# Shaping an antibody against UPF0235 protein GOHSU_12_00540

Our target is the UPF0235 protein GOHSU_12_00540, from Actinomycetes: MAAAPQQIAVTVKPNSKKGPLVQTGPDGALTVYVREPATEGKANKAVGVLLAEHFGVPKSAVVLVGGATSRLKRFRIR

We start from this antibody Fv, numbered sequentially along each chain: VH: EVQLVESGGGLVQPGGSLRLSCAASGFTSSSYAMHWVRQAPGKGLEWVAGIIVPLGDTYYADSVKGRFTISADTSKNTAYLQMNSLRAEDTAVYYCARRELYTISRRTYWGQGTLVTVSS VL: DIQMTQSPSSLSASVGDRVTITCRASQDVYARLAWYQQKPGKAPKLLISWASRLQSGVPSRFSGSGSGTDFTLTISSLQPEDFATYYCQQSAEYPITFGQGTKVEIK

Co-folded model of the target and the binder:
């Protein structure tokens, strides 16, 4: 049976000196630090690149599915 | 059914060492966070250490850094807490707790606890 | 580190009462907050995750709410088996931190 598409919860911290960094939180969710600002989707794009690297998948496999303007976002990994 | 069982607790003198084990069974995921949480008699809960499996990242409370080491043996489905340079204030029931990564389940599993007493 | 402050530290209540326990974080925890119930001699039992998500098998009289730094656990009609100590826990970042606990006793 095919599994449901994976969705992951991500807390994004833009404008961060810690970036670029993907940290697995104690609750199993991710915190992603990026240097980019939250404006014009720059942080979202940077987060997508880092998640692709973290999961070892093409950038196109990482799709933002919720929270475009929020620090708490949901992504699907294909 | 899933189960976590701690072992290795006991009575030890200050300055001594113990190794706690947390044996897991019934879990199907290979990606998880394992935590040790302790509770001194009559006191609240205190997180001690955590490990992210299989990534291997480890984290420690300031109160135990340099003295305790968390590890995991994935072939045995077991996590460990090596406790060195034990002090009286380390006396507590030690629980292991497990959380699967990247899932929406939002469930945390706990063992029954194992007692560590540090006394002369 | 994120400090978690629970209030009250204890309370006495009767069966059937509505009970409210609050938890304040020293900084935003992004709803990555859990509530636990613990009875003497037992491991903590997870009631609520993600601030408001009731765990399977937990009675619906338990509910969680809040966001940012301020969170609430509510028991709508207290039952005899609900006399226990309750803890909030943030897990947004390391180290994991718990509130000091709230002991709910029978009046």
């Amino acid at each position: 049976m095919a599994a449901a598409p994976q969705q992951i919860a991500v807390t994004v911290k833009p404008n961060s000196k810690k970036g670029p960094l993907v940290q697995t939180g104690p609750d199993g969710a991710l915190t992603v630090y990026v240097r980019e600002p939250a404006t014009e989707g720059k942080a979202n794009k940077a987060v997508g690149v880092l998640l692709a690297e973290h999961f070892g998948v093409p950038k196109s496999a990482v799709v933002l599915v919720g929270g475009a303007t929020s620090r708490l976002k949901r992504f699907r990994i294909r | 059914e899933v189960q976590l069982v701690e072992s290795g607790g006991g009575l030890v003198q200050p300055g001594g060492s113990l190794r706690l084990s947390c044996a897991a069974s019934g879990f199907t995921s290979s990606s998880y966070a394992m935590h040790w949480v302790r509770q001194a008699p009559g006191k609240g809960l205190e997180w001690v250490a955590g490990i992210i499996v299989p990534l291997g990242d480890t984290y420690y409370a300031d109160s135990v850094k340099g003295r305790f080491t968390i590890s995991a043996d994935t072939s045995k489905n077991t996590a460990y807490l090596q406790m060195n340079s034990l002090r009286a204030e380390d006396t507590a029931v030690y629980y292991c707790a497990r959380r699967e990564l990247y899932t929406i389940s939002r469930r945390t599993y706990w063992g029954q606890g194992t007692l560590v007493t540090v006394s002369s | 580190d994120i400090q978690m402050t629970q209030s009250p530290s204890s309370l006495s209540a009767s069966v059937g009462d509505r009970v409210t326990i609050t938890c304040r974080a020293s900084q935003d925890v992004y709803a990555r907050l859990a509530w636990y119930q613990q009875k003497p001699g037992k491991a903590p039992k997870l009631l609520i995750s993600w601030a408001s998500r009731l765990q399977s098998g937990v009675p619906s009289r338990f509910s969680g709410s809040g966001s940012g730094t301020d969170f609430t656990l509510t028991i709508s009609s207290l039952q005899p088996e609900d006399f226990a100590t309750y803890y909030c826990q943030q897990s947004a970042e390391y180290p994991i931190t718990f509130g000091q606990g709230t002991k709910v006793e029978i009046k």

Every structure and binding outcome here is computed, and only experiments could confirm them.

## 1. Heavy I52N + T103S + light Y30D

Heavy I52 rests on target T24, heavy T103 has no lasting contact, and light Y30 lies against target T11, K13 and R71.

The model finds this variant about as likely to bind as the start, which remains our reference. Heavy N52 still meets target T24. Light D30 trades the ring's broad contact for a salt bridge to target R71, perhaps an even exchange.

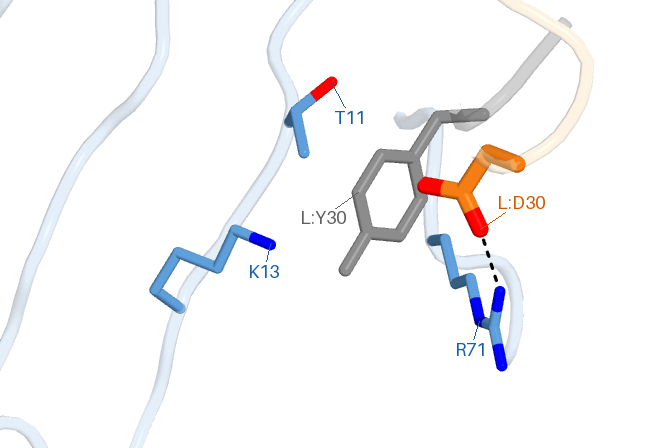
Light Y30D beside target T11, K13 and R71, with the old side chain gray, the new one orange and the target blue. In every panel, a dashed line is a polar contact in that particular model; the discussion ignores those that don't recur across predictions.

## 2. Light S91F + Y94H

Now to CDR-L3. Light S91 sits against target P26 and D27, while light Y94 covers target G25 and P26 and hydrogen-bonds to the T24 backbone.

We get a large predicted loss, with no reliable bound structure. Phenylalanine may be too bulky so close to the target loop, though histidine could share the blame.

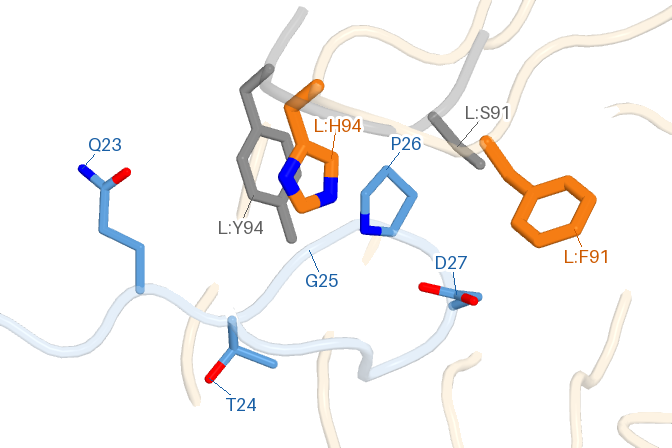
Light S91F + Y94H near target T24, G25, P26 and D27.

## 3. Heavy I52V + light Y94R

Both original residues touch target T24, and the tyrosine also covers target G25 and P26.

Binding becomes far less likely, by the model, which cannot settle on a complex. A flexible, charged arginine is plausibly a poor substitute for a flat ring against proline.

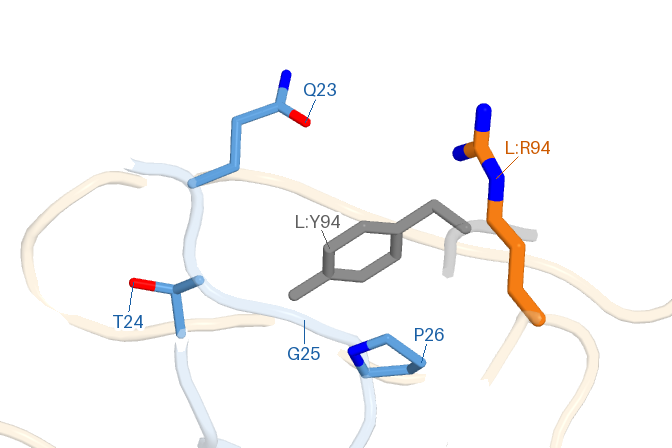
Light Y94R near target T24, G25 and P26.

## 4. Light A92F + Y94F

Light A92 only grazes target T31. The change at light Y94 keeps the ring over target G25 and P26 but removes its hydroxyl.

This is a predicted gain, and the variant becomes the reference. Light F94 retains the ring contacts without the hydrogen bond to target T24, so that bond seems dispensable. Light F92 brushes a wider patch, including target T11 and K13, which may help. Elsewhere, light D28 gains a salt bridge to target R71 as light E93 loses one to target K13.

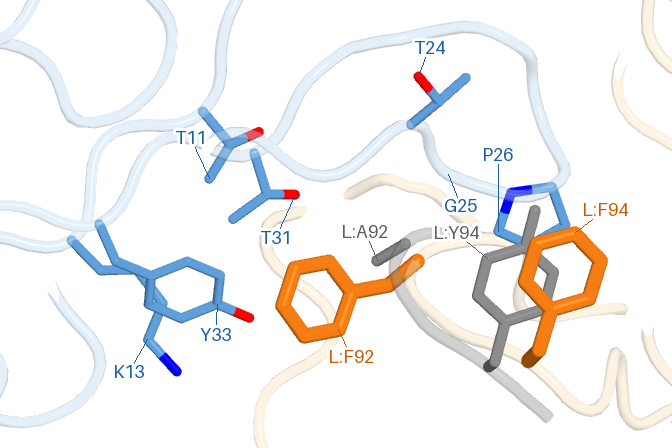
Light A92F + Y94F among target T11, K13, G25, P26 and T31.

## 5. Light R32Q + I96S

Light R32, in CDR-L1, forms a salt bridge with target D27 and hydrogen-bonds to target T11, T31 and the A29 backbone. Light I96 leans on target P26.

The predicted loss is large, and the antibody's placement is uncertain. Glutamine lacks arginine's charge and reach, so it probably cannot sustain that network; serine also offers the proline less nonpolar surface.

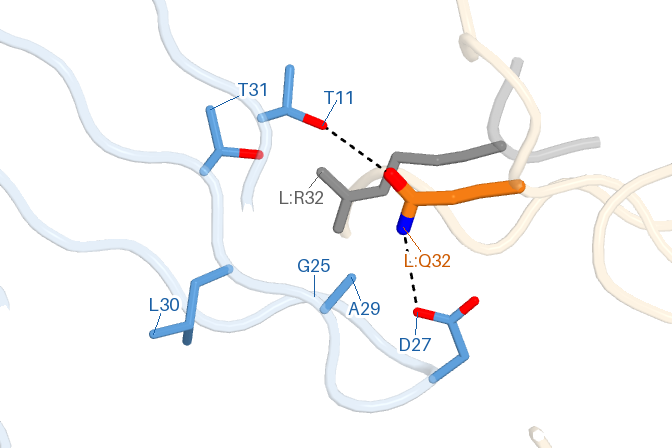
Light R32Q with target T11, D27, A29 and T31.

## 6. Heavy I104P + T108E + light R53S + I96V

Heavy I104, in CDR-H3, touches target A9 and R74, and light I96 meets target P26. The other two residues have no regular partner.

By the model, this variant is more likely to bind, so we carry all four changes forward. Heavy P104 now meets target Q7, and light V96 still reaches target P26. Proline may stiffen the loop usefully, but we cannot separate its contribution.

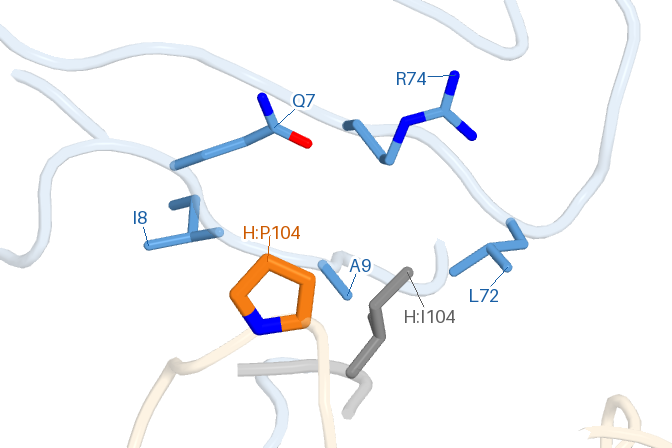
Heavy I104P beside target Q7, A9 and R74.

## 7. Heavy M34I + S105T

Neither heavy M34, in CDR-H1, nor heavy S105, in CDR-H3, consistently touches the target.

Predicted binding is essentially unchanged, and the reference stays. Both replacements remain out of contact, which may explain the tie, although heavy Y102 picks up a hydrogen bond to target H54.

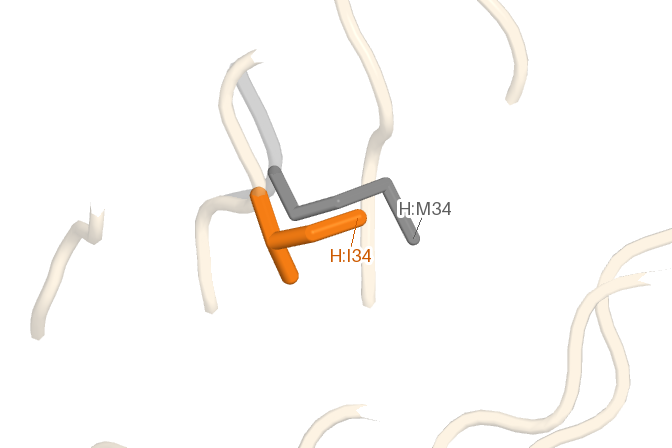
Heavy M34I, with no target residue near enough to draw.

## 8. Heavy I52S + L101H + Y102I + light R32H

Heavy I52 and L101 touch target T24. Heavy Y102 nestles against target I8, L30 and F55, with a backbone hydrogen bond to target G28. Light R32 holds the polar network around target D27.

Here the model makes binding far less likely and offers no dependable structure. We have probably disturbed both a hydrophobic anchor and a charged one.

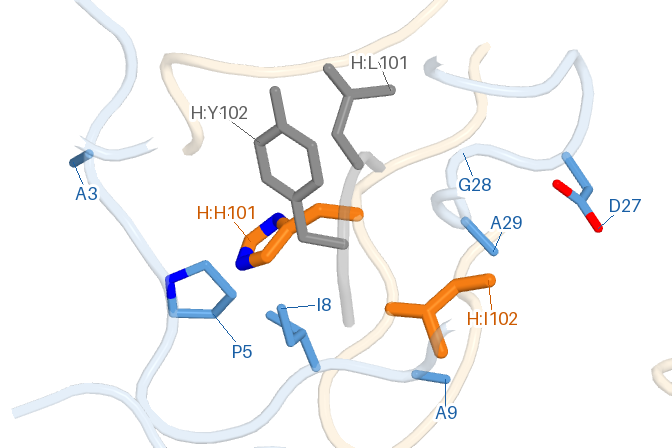
Heavy L101H + Y102I, overlaid on the reference pose, near target I8, D27 and G28.

## 9. Light Y30D + F92A + F94Y + V96I

This restores the starting CDR-L3 and replaces light Y30, which touches target T11 and K13. Light F92 currently meets target T31, while light F94 and V96 share target P26.

A predicted loss follows, so we keep the reference. Light D30 forms salt bridges to target K13 and R71, but light A92 only skims the surface and light Y94 misses target G25. The added charge pairing apparently cannot offset looser packing.

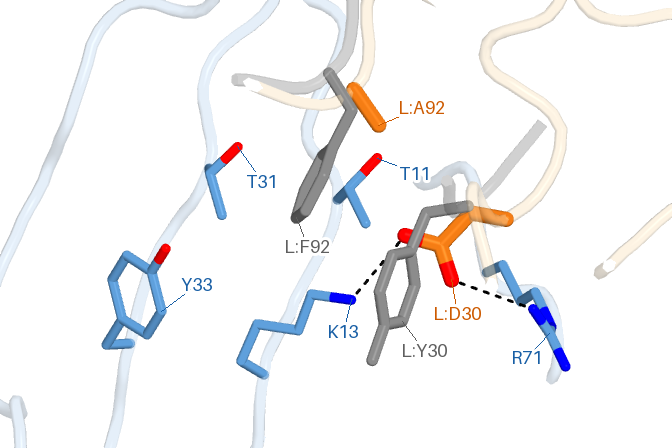
Light Y30D + F92A near target T11, K13, T31 and R71.

## 10. Heavy L55S + R99H + light Y30T + W50V

Heavy L55 grazes target T24; heavy R99 touches target D27 and hydrogen-bonds to the P26 backbone. Light Y30 meets target T11 and K13, and light W50 covers target A29 and L72.

The prediction is a draw, leaving the reference in place. Heavy H99 reproduces arginine's contacts, light T30 meets target T11 and R71, and light V50 falls out of contact. The tryptophan therefore seems less important than its size suggests.

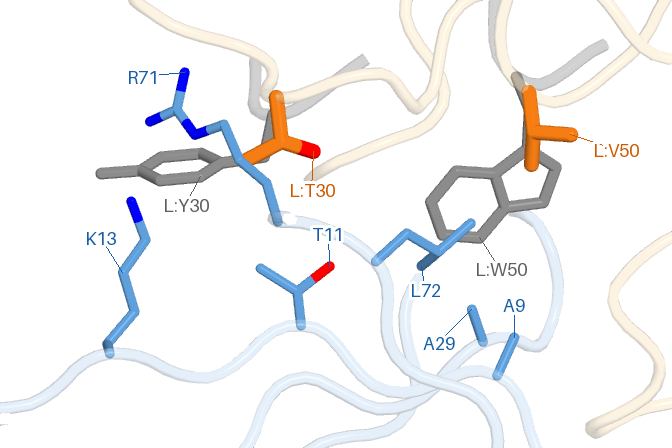
Light Y30T + W50V with target T11, K13, A29, R71 and L72.

## 11. Heavy S31Y + Y102F + light S91D + F92V

Heavy S31 has no stable partner, whereas heavy Y102 occupies the target's hydrophobic patch. Light S91 adjoins target P26 and D27, and light F92 touches target T31.

We see a large predicted loss and no trustworthy complex. Repulsion between light D91 and target D27 is one possibility, so we cannot simply blame the missing tyrosine hydroxyl.

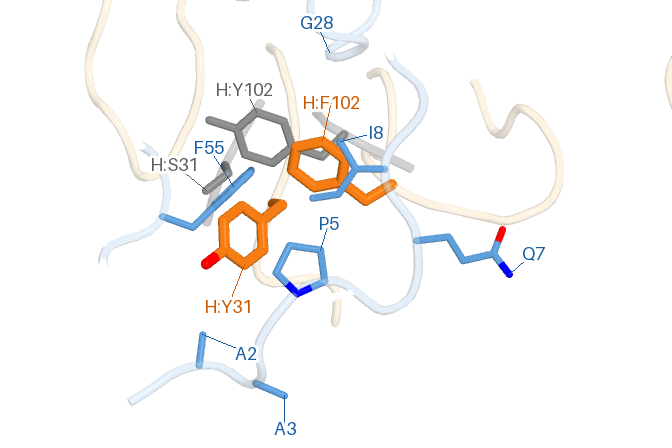
Heavy S31Y + Y102F with target P5, I8, G28 and F55.

## 12. Heavy M34I + L55I + D57L

Of these residues, only heavy L55, in CDR-H2, brushes the target, at T24.

The model rates this variant more likely to bind, and it becomes the reference. None of the replacements makes a lasting contact, and heavy L101 loses touch with target G28. The contacts do not explain this gain.

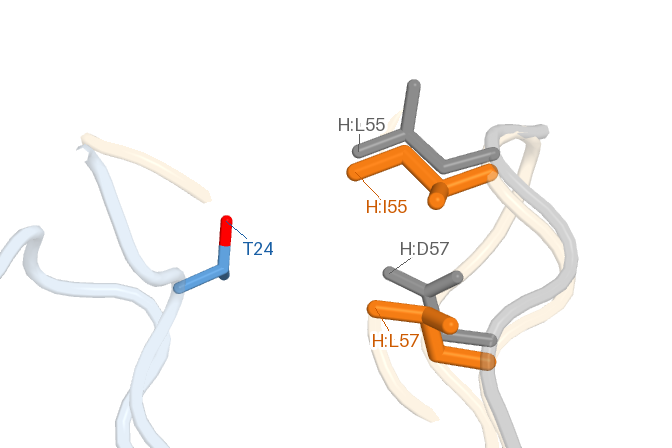
Heavy L55I + D57L near target T24.

## 13. Heavy P104I + light F92L

In this reference, heavy P104 rests against target Q7, A9 and R74, and light F92 skims target K13, G25, P26 and T31.

The result is a predicted loss. Heavy I104 touches target Q7, I8 and R74, but backbone hydrogen bonds vanish from heavy Y102 to target A9 and from light S91 to target D27. Proline and phenylalanine may help by positioning their neighbors.

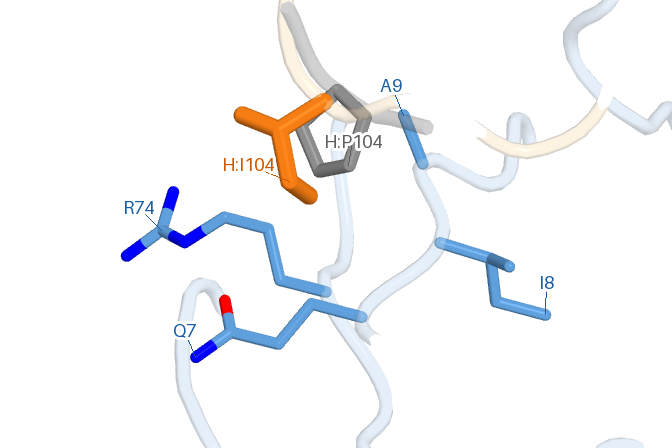
Heavy P104I beside target Q7, I8, A9 and R74.

## 14. Heavy P104V + light R32L

We again replace the proline beside target Q7, A9 and R74, now together with the arginine paired with target D27.

The variant is far less likely to bind, by the model, and has no convincing placement. Leucine's side chain forms neither salt bridges nor hydrogen bonds, which likely matters, though losing proline may contribute.

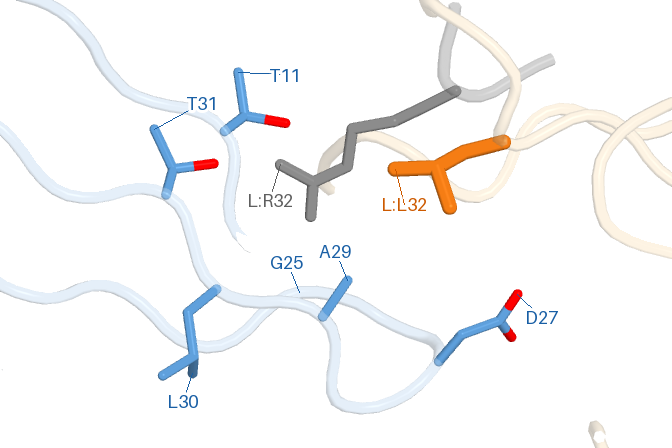
Light R32L with target T11, D27, A29 and T31.

## 15. Heavy P54V + T103P + light F92S + V96I

Heavy P54 has no regular contact, and heavy T103 grazes target Q7 and A9. Light F92 touches target P26 lightly, light V96 more fully.

This brings a large predicted loss, without a reliable structure to inspect. Proline at heavy 103 might distort the backbone that heavy Y102 uses for hydrogen bonding, or the missing light F92 ring might matter.

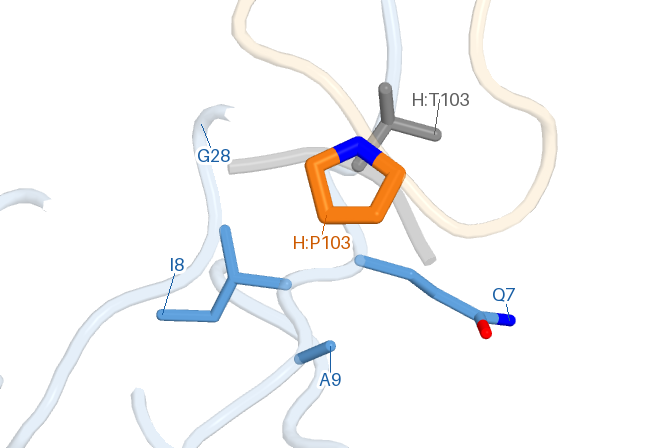
Heavy T103P near target Q7, I8, A9 and G28.

## 16. Heavy Y102L + light F92D

Heavy Y102 contacts target P5, I8, L30 and F55, and its backbone bonds to target A9 and G28. Light F92 brushes target K13.

Binding is far less likely, according to the model. Heavy L102 keeps target G28, L30 and F55 but loses P5, I8 and A9, and heavy P104 loses target A9 and R74. Light D92 gains a salt bridge to target K13, apparently too little to compensate for a poorly seated CDR-H3.

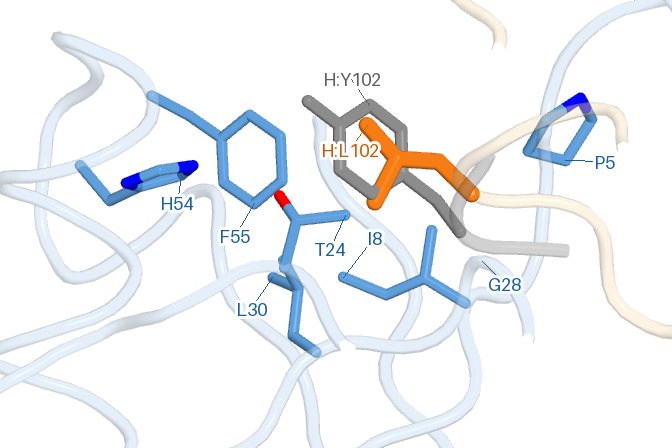
Heavy Y102L among target P5, I8, G28, L30 and F55.

## 17. Heavy E100G + Y102M + light Y30E + F94G

Heavy E100 skims target D27 and G28, and heavy Y102 fills the hydrophobic patch. Light Y30 meets target T11, K13 and R71, while light F94 covers target G25 and P26.

The model predicts a large loss, and the antibody shifts. Heavy M102 touches target Q6, I8 and F55 without the backbone bonds, and light G94 hardly reaches target P26. Light E30 forms salt bridges to target K13 and R71, but the lost ring packing probably outweighs them.

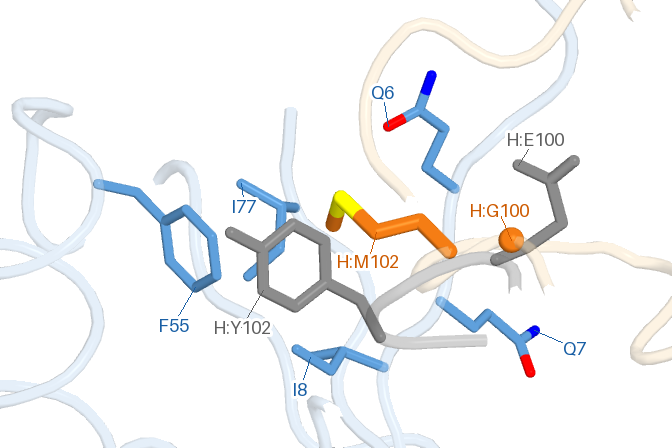
Heavy E100G + Y102M near target Q6, I8 and F55, with the reference overlaid on the new pose.

## What this target wants

Our best design is variant 12, which also carries the changes from variants 4 and 6. By the model, it is far more likely to bind than the start, with a confidently predicted interface.

Its sequence is: VH: EVQLVESGGGLVQPGGSLRLSCAASGFTSSSYAIHWVRQAPGKGLEWVAGIIVPIGLTYYADSVKGRFTISADTSKNTAYLQMNSLRAEDTAVYYCARRELYTPSRREYWGQGTLVTVSS VL: DIQMTQSPSSLSASVGDRVTITCRASQDVYARLAWYQQKPGKAPKLLISWASSLQSGVPSRFSGSGSGTDFTLTISSLQPEDFATYYCQQSFEFPVTFGQGTKVEIK

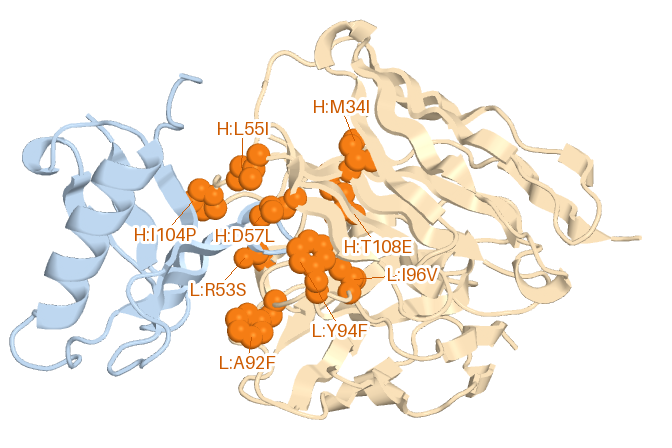
The final complex, with the target pale blue, the binder pale orange and side chains that differ from the start as orange spheres.

The predictions favor a close grip on the target stretch from T24 to T31. Light 32 suits arginine, pairing with target D27 and hydrogen-bonding around it. Heavy 102 suits tyrosine, against target P5, I8, L30 and F55. Every variant replacing either shows a large predicted loss, although neither is ever changed alone.

Around target P26, the model favors phenylalanine or tyrosine at light 94, a small serine at light 91, and valine or isoleucine at light 96. Heavy H35 and R99 hydrogen-bond to that proline's backbone. Heavy P104 and light F92 accompany predicted gains, while light 30 and 50 appear more forgiving.

The predictions argue against bulk or negative charge at light 91, against proline at heavy 103, and against giving up central packing for salt bridges to target K13 or R71.